# Reshaping a minibinder for 5-formyltetrahydrofolate cyclo-ligase

The target was 5-formyltetrahydrofolate cyclo-ligase from Lactobacillaceae, an enzyme of folate metabolism.

Target sequence: MNENKKLVRKQFISRIQNLVPEDKLRQEATLVTKLTQQKAWQMAKVIAVTMSQGFELNTMSLIKAAQAASKVVVIPRTLPKRQMEFVELNSATKFEKSAFGIQEPVNGQVYLPTDIDLIIVPGVAFTPNGHRLGFGGGYYDRYLARYKGQTISLALSAQVADEEAWPHESFDIDVQQVLTCLDK

The starting binder had 65 residues: MLNLYEIYLIVMIYVDFEGEDFDEAERFLQEQAEKAKNAGDEELYEELQKMLAGLAKMREEEEEN

This is the structural model for those sequences.
């Protein structure tokens, strides 16, 4: 069963990498616009989001939109045993490379799950009904198990999957809303 | 040539929470480091050595339970 998820992850990562760059940019702009129209975004004072890398959906414009709206942006850092926490992103934030060579914040106020109004949840693939296929580390599934706020994921066309594309396990945490470019 | 982030994501697939294969992840990283060395990409090689160390640390932490 887990081997099926590993295969599906590889397939969807390839789909994302094969997006035409202009299409990806257009979809990213559309998804950010749709996000800012959501009540969960408009009401949120504290928003958690990743600082994207590589072929991922680019989150920089979303972060800038949150800051322009005077929202607090918190970004993740990893902890041992596949845990993570969110710290405030601001002009004083300093970054250092993690054990895996990925830039992570090393200072700033830690925000608890109860402090965070909205999490923009990353993933490899999403179904329209809210199923999420993560990158495999389990970091968000563990965090979301103790998070009771709002969750939204942004899905590029390459990341939209059929409901039965991978097995859904009891420990997999759904997101409350998946935004796509085909949503009205 | 895969870049550092692509290599990281593949490593995370190998050490998937539901079916960890640390040996395969290590083997994959060693192969990528050798490719970087042969290509003269010193920066990528050094980052991959750090990632190998991070993988070993992750393995030790999870085995301690």
């Amino acid at each position: 069963m887990n081997e099926n998820k590993k295969l599906v992850r590889k397939q969807f990562i390839s789909r994302i990498q094969n997006l035409v760059p202009e299409d990806k940019l257009r979809q990213e702009a559309t998804l950010v616009t749709k996000l800012t129209q959501q009540k969960a975004w408009q009401m949120a004072k504290v928003i958690a989001v990743t600082m994207s890398q590589g072929f991922e959906l680019n989150t920089m414009s979303l972060i800038k939109a949150a800051q322009a709206a005077s929202k607090v942006v918190v970004i993740p850092r990893t902890l041992p045993k596949r845990q993570m926490e969110f710290v405030e992103l601001n002009s004083a934030t300093k970054f250092e490379k993690s054990a895996f060579g990925i830039q992570e914040p090393v200072n700033g106020q830690v925000y608890l799950p109860t402090d965070i109004d909205l999490i923009i949840v990353p993933g490899v693939a999403f179904t329209p009904n809210g199923h999420r296929l993560g990158f495999g580390g389990g970091y968000y599934d563990r965090y979301l198990a103790r998070y009771k706020g709002q969750t939204i994921s942004l899905a590029l066309s390459a990341q939209v999957a059929d409901e039965e594309a991978w097995p859904h396990e009891s420990f997999d945490i759904d997101v409350q809303q998946v935004l796509t470019c085909l949503d009205k | 040539m895969l870049n550092l982030y692509e290599i990281y994501l593949i490593v995370m697939i190998y050490v998937d929470f539901e079916g960890e294969d640390f040996d395969e992840a290590e083997r994959f990283l060693q192969e990528q480091a050798e490719k970087a060395k042969n290509a003269g990409d010193e920066e990528l090689y050094e980052e991959l050595q750090k990632m190998l160390a991070g993988l070993a640390k992750m393995r030790e932490e999870e085995e301690e339970n």

The site combined a basic helix (K5, K6, R9, K10), aromatic loop residues (F55, F100, F135) and a glycine-rich stretch near R82. The binder met it with its first and third helices and the loop following the first.

All structures here were modeled, so every effect on binding is a prediction rather than a measurement. Each variant was made from, and compared with, the current lead, initially the starting design.

## E18→Y

The binder's loop residue E18 formed a salt bridge with target K5 and packed against F171, close to the acidic E169 and D172. Tyrosine here was predicted to impair binding. It kept only the F171 contact, suggesting that the salt bridge was worth more than relief from nearby negative charges.

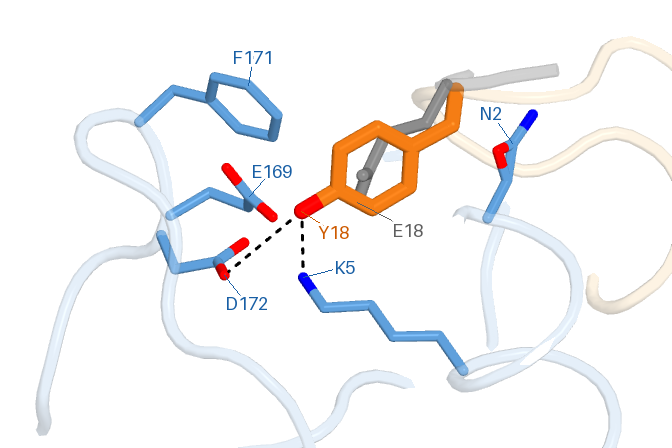
E18→Y near target K5, E169, F171 and D172, with the old side chain gray, the new one orange and target residues blue. Only one of the repeated predictions is pictured each time, with dashes for its possible hydrogen bonds; the discussion ignores those that don't recur across predictions.

## Y5→T + E18→H

In the binder's first helix, Y5 lay against target Q53, F55 and I102 and hydrogen-bonded to E56, while E18 paired with K5. Together, these replacements were predicted to impair binding severely. No reliable bound arrangement emerged. Losing either the ring or the charge could have been responsible.

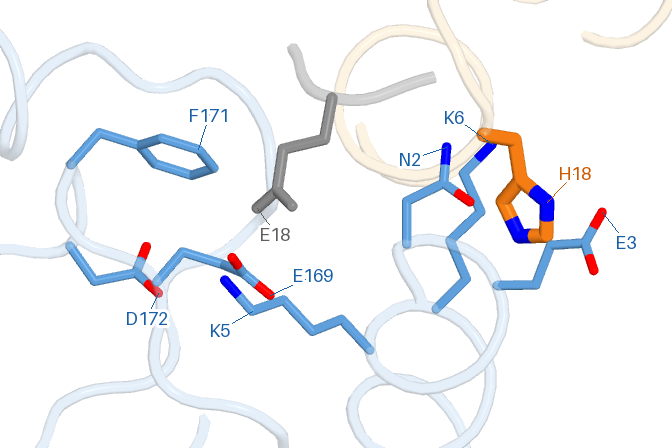
E18→H near target K5, E169, F171 and D172, overlaid on the current lead's pose.

## M51→L

M51, in the binder's third helix, rested on target F100. Leucine was predicted to impair binding sharply, and the model could not place the binder with confidence. The contacts did not explain so large an effect from so mild a replacement.

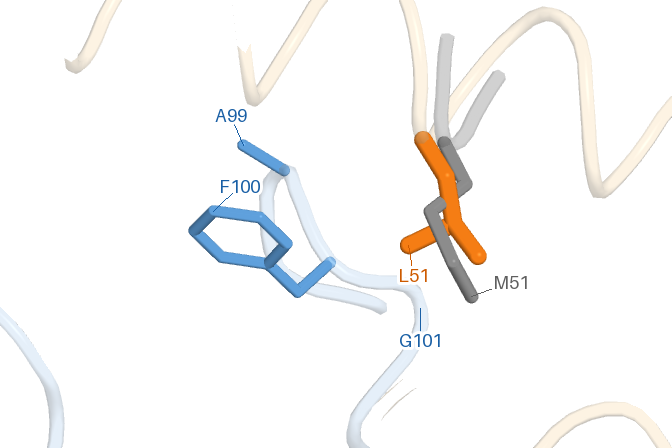
M51→L beside target A99, F100 and G101.

## E6→V + M12→K

On the binder's first helix, E6 hydrogen-bonded to target Q17 and M12 leaned on F100. Binding was predicted to be greatly impaired, and the binder's placement became uncertain. Burying a lysine charge beside F100 may have been costly, but the two replacements were not tested separately.

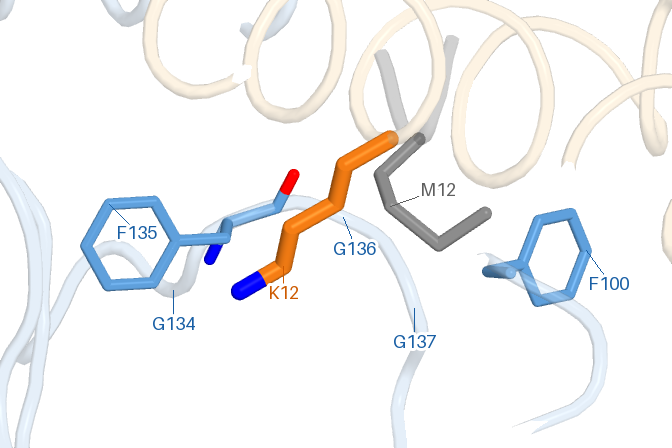
M12→K near target F100 and F135, overlaid on the current lead's pose.

## Y14→E

Y14, late in the binder's first helix, only grazed target K6. Glutamate was predicted to leave binding about the same, so the lead stood. It gained salt bridges to K6 and K10 and a backbone hydrogen bond to K6. Such exposed charge pairs may barely repay the cost of shedding water.

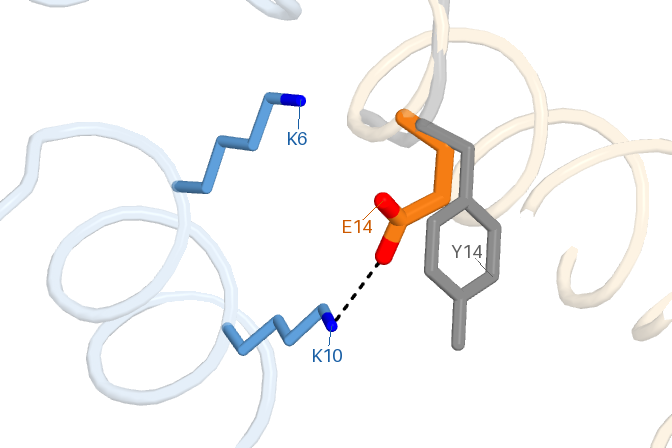
Y14→E beside target K6 and K10.

## F17→P

F17, in the binder's loop, touched target R82 and R142 and shared a backbone hydrogen bond with G136. Proline was predicted to improve binding, and this variant became the current lead. P17 nestled against R82, G137 and G138, while binder M12 gained a backbone hydrogen bond to G137. Proline restricts backbone motion and may have held the loop in a shape suited to the glycine-rich stretch.

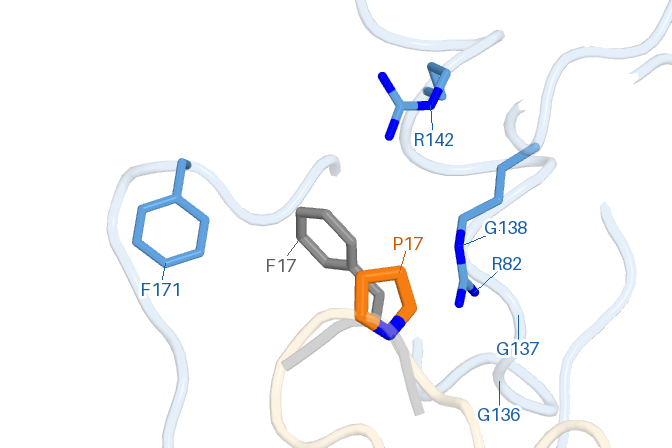
F17→P among target R82, G136, G137, G138 and R142.

## D16→S

The neighboring binder residue, D16, formed a salt bridge with target R9 and touched G136. With serine, the prediction was for impaired binding. The G136 contact survived, but the salt bridge and binder M12's hydrogen bond to G137 did not. The negative charge probably helped anchor the loop.

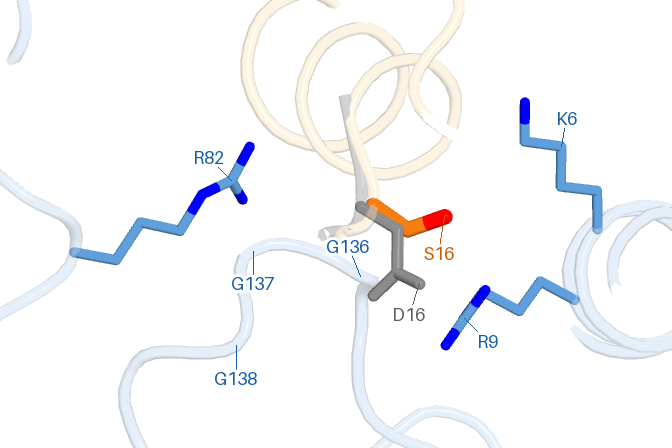
D16→S near target R9, R82 and G136.

## D16→G

Glycine removed the side chain with which binder D16 reached target R9. This too was predicted to impair binding. G16 merely brushed R82, G136 and G137, and M12 again lost its hydrogen bond. Binder E18 picked up a salt bridge to R9, apparently too little to compensate.

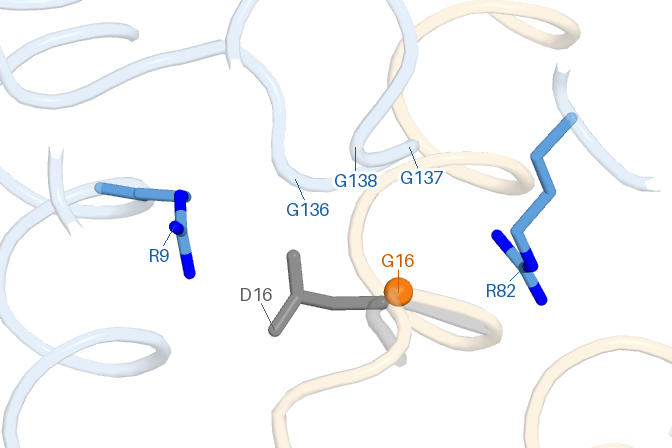
D16→G near target R9, R82, G136 and G137.

## E6→D

In the current lead, binder E6 lay against target F55. Shortening it to aspartate made little predicted difference to binding and was not kept. D6 still touched F55, so the extra length seemed dispensable.

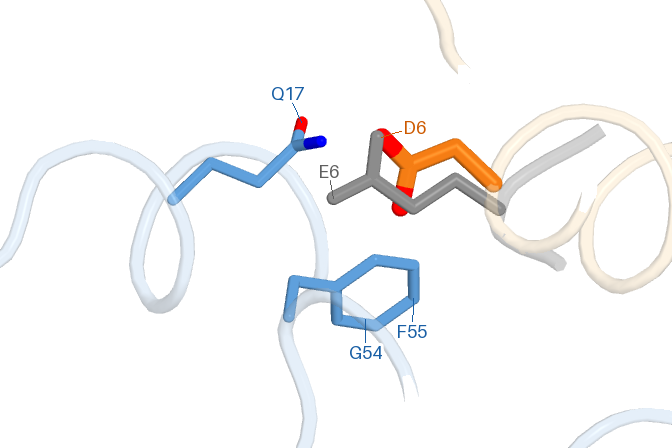
E6→D near target Q17, G54 and F55.

## M51→I

Binder M51, still resting on target F100, was next replaced with isoleucine. Predicted binding was essentially unchanged, and methionine stayed. I51 preserved the F100 contact. The contrast with leucine may reflect side-chain shape, although the lead had also changed between the two tests.

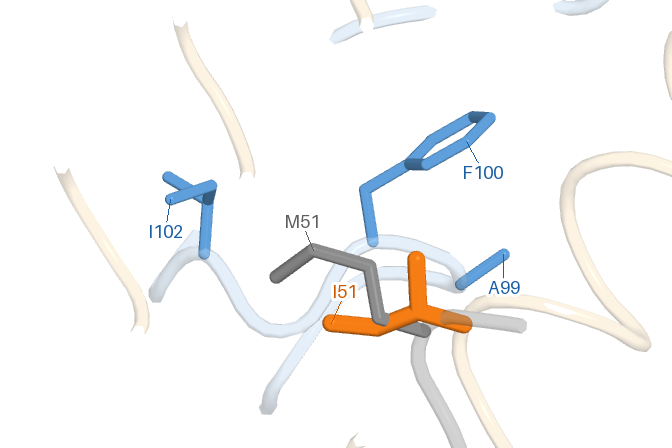
M51→I beside target A99, F100 and I102.

## P17→D

Binder P17 sat against target R82, G137 and G138. Aspartate in its place was predicted to impair binding. It formed a salt bridge with R142 and restored the backbone hydrogen bond to G136, but M12 lost its bond to G137. Loop shape seemed to matter more than an added charge pair.

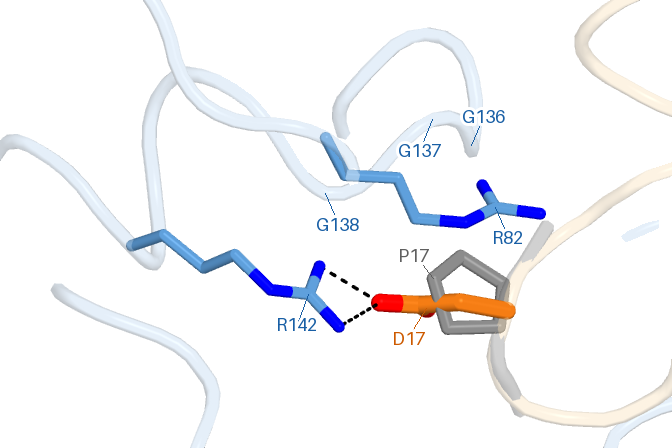
P17→D among target R82, G136, G137 and R142.

## L9→F + P17→D

This variant combined the same replacement of binder P17 with one at L9, which packed against target F55 and F135 from the first helix. The pair was predicted to impair binding. F9 additionally reached target I13 and V124, while binder M12 lost touch with F100 and G137. The larger ring did not rescue D17, and its own effect remained unclear.

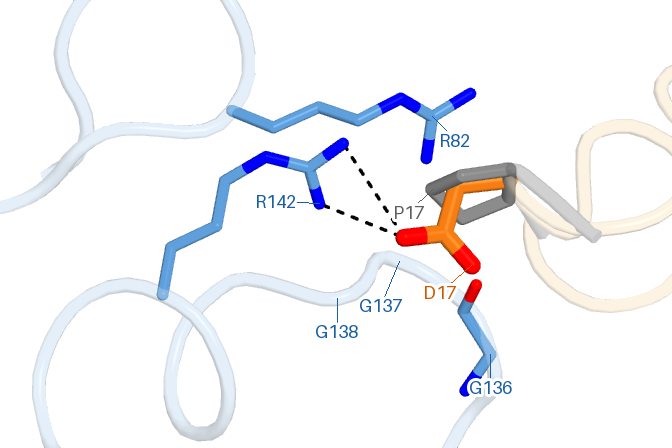
P17→D in the double variant, near target R82, G136 and R142.

## G19→D + E20→P

Farther along the binder's loop, G19 made a backbone hydrogen bond to target K6, and E20 formed a salt bridge with R82. Replacing both was predicted to improve binding, giving a new lead. D19 kept the hydrogen bond, added a salt bridge to K6 and touched N2. P20 made no lasting target contact, and M12's bond to G137 disappeared, so that bond was evidently not essential. The new charge pair, a stiffer loop or both could explain the gain.

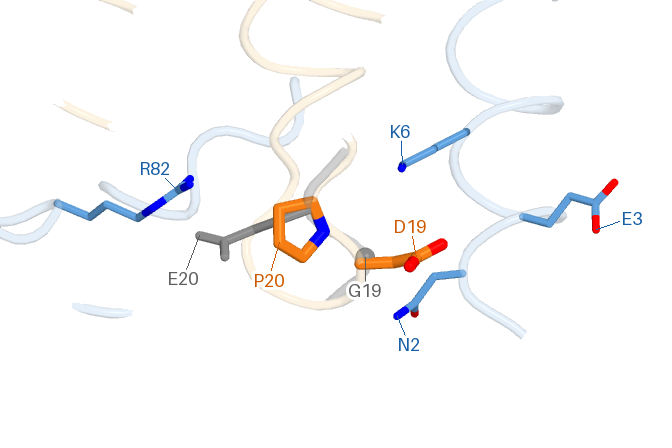
G19→D + E20→P near target N2, K6 and R82.

## F22→A + E62→D

F22, in the binder's second helix, scarcely reached target R82, while E62 in the third formed a salt bridge with it. Binding was predicted to improve, and both replacements were carried forward. A22 stayed clear of the target and D62 kept the bridge. Elsewhere, binder N3 gained a hydrogen bond to Q53's backbone, M12 reached F135, and binder I13 met target I13. The binder may have settled differently, though neither replacement could be credited alone.

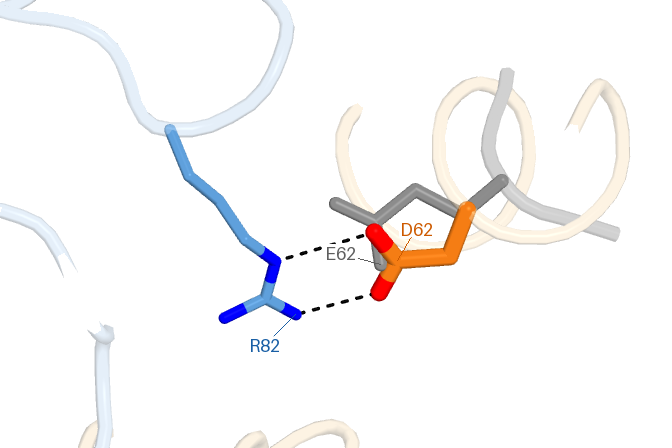
E62→D beside target R82.

## Y14→L

By now, binder Y14 packed against target K6 and K10 and hydrogen-bonded to K10. Leucine was predicted to impair binding. It made only glancing contact with K6. Given the earlier tolerance of glutamate, this position seemed to prefer a polar group able to engage the lysines.

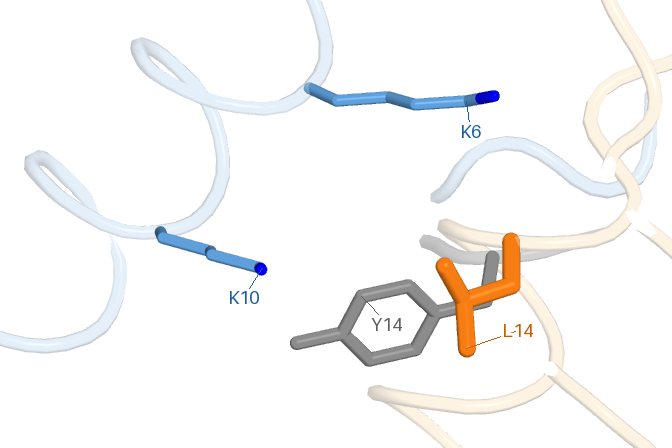
Y14→L beside target K6 and K10.

## K50→S

K50, in the binder's third helix, lay against target G101. The model predicted that serine would impair binding. S50 hydrogen-bonded to A99's backbone instead, while binder N3 lost its bond to Q53 and L4 left I102. Lysine's long side chain may have helped seat the binder.

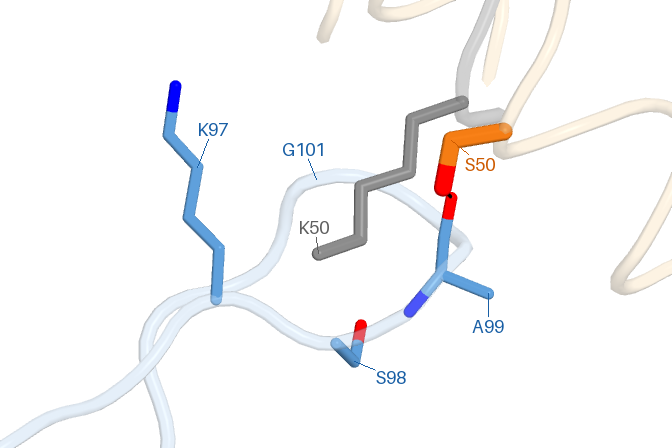
K50→S near target K97, A99 and G101.

## The final design

The best design carried F17→P + G19→D + E20→P + F22→A + E62→D. It was predicted to bind far better than the start, with a confidently modeled interface.

Final sequence: MLNLYEIYLIVMIYVDPEDPDADEAERFLQEQAEKAKNAGDEELYEELQKMLAGLAKMREEDEEN

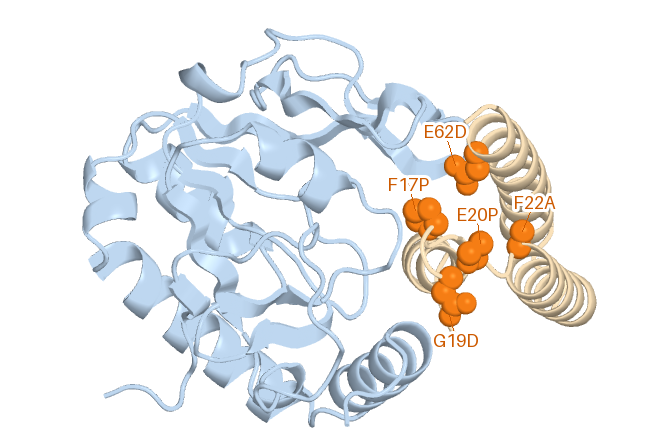
The final complex, with the target pale blue, the binder pale orange and side chains that differ from the start as orange spheres.

## What this target wants

The predictions favor keeping a hydrophobic face, with binder Y5, Y8, L9, M12 and M51 covering target F55, F100, I102 and F135. Position 51 accepted methionine or isoleucine, and the long K50 suited the surface at G101.

They also favor an acidic, constrained loop: D16 facing target R9, E18 facing K5, D19 facing K6, and proline at 17, with P20 supported only alongside D19. An acid at 62 paired with target R82, and a side chain capable of hydrogen bonding suited position 14.

The models argue against removing the charges at 16 or 18, placing leucine at 14 or 51, serine at 50 or aspartate at 17, and using Y5→T + E18→H or E6→V + M12→K. An added salt bridge did not by itself ensure better predicted binding.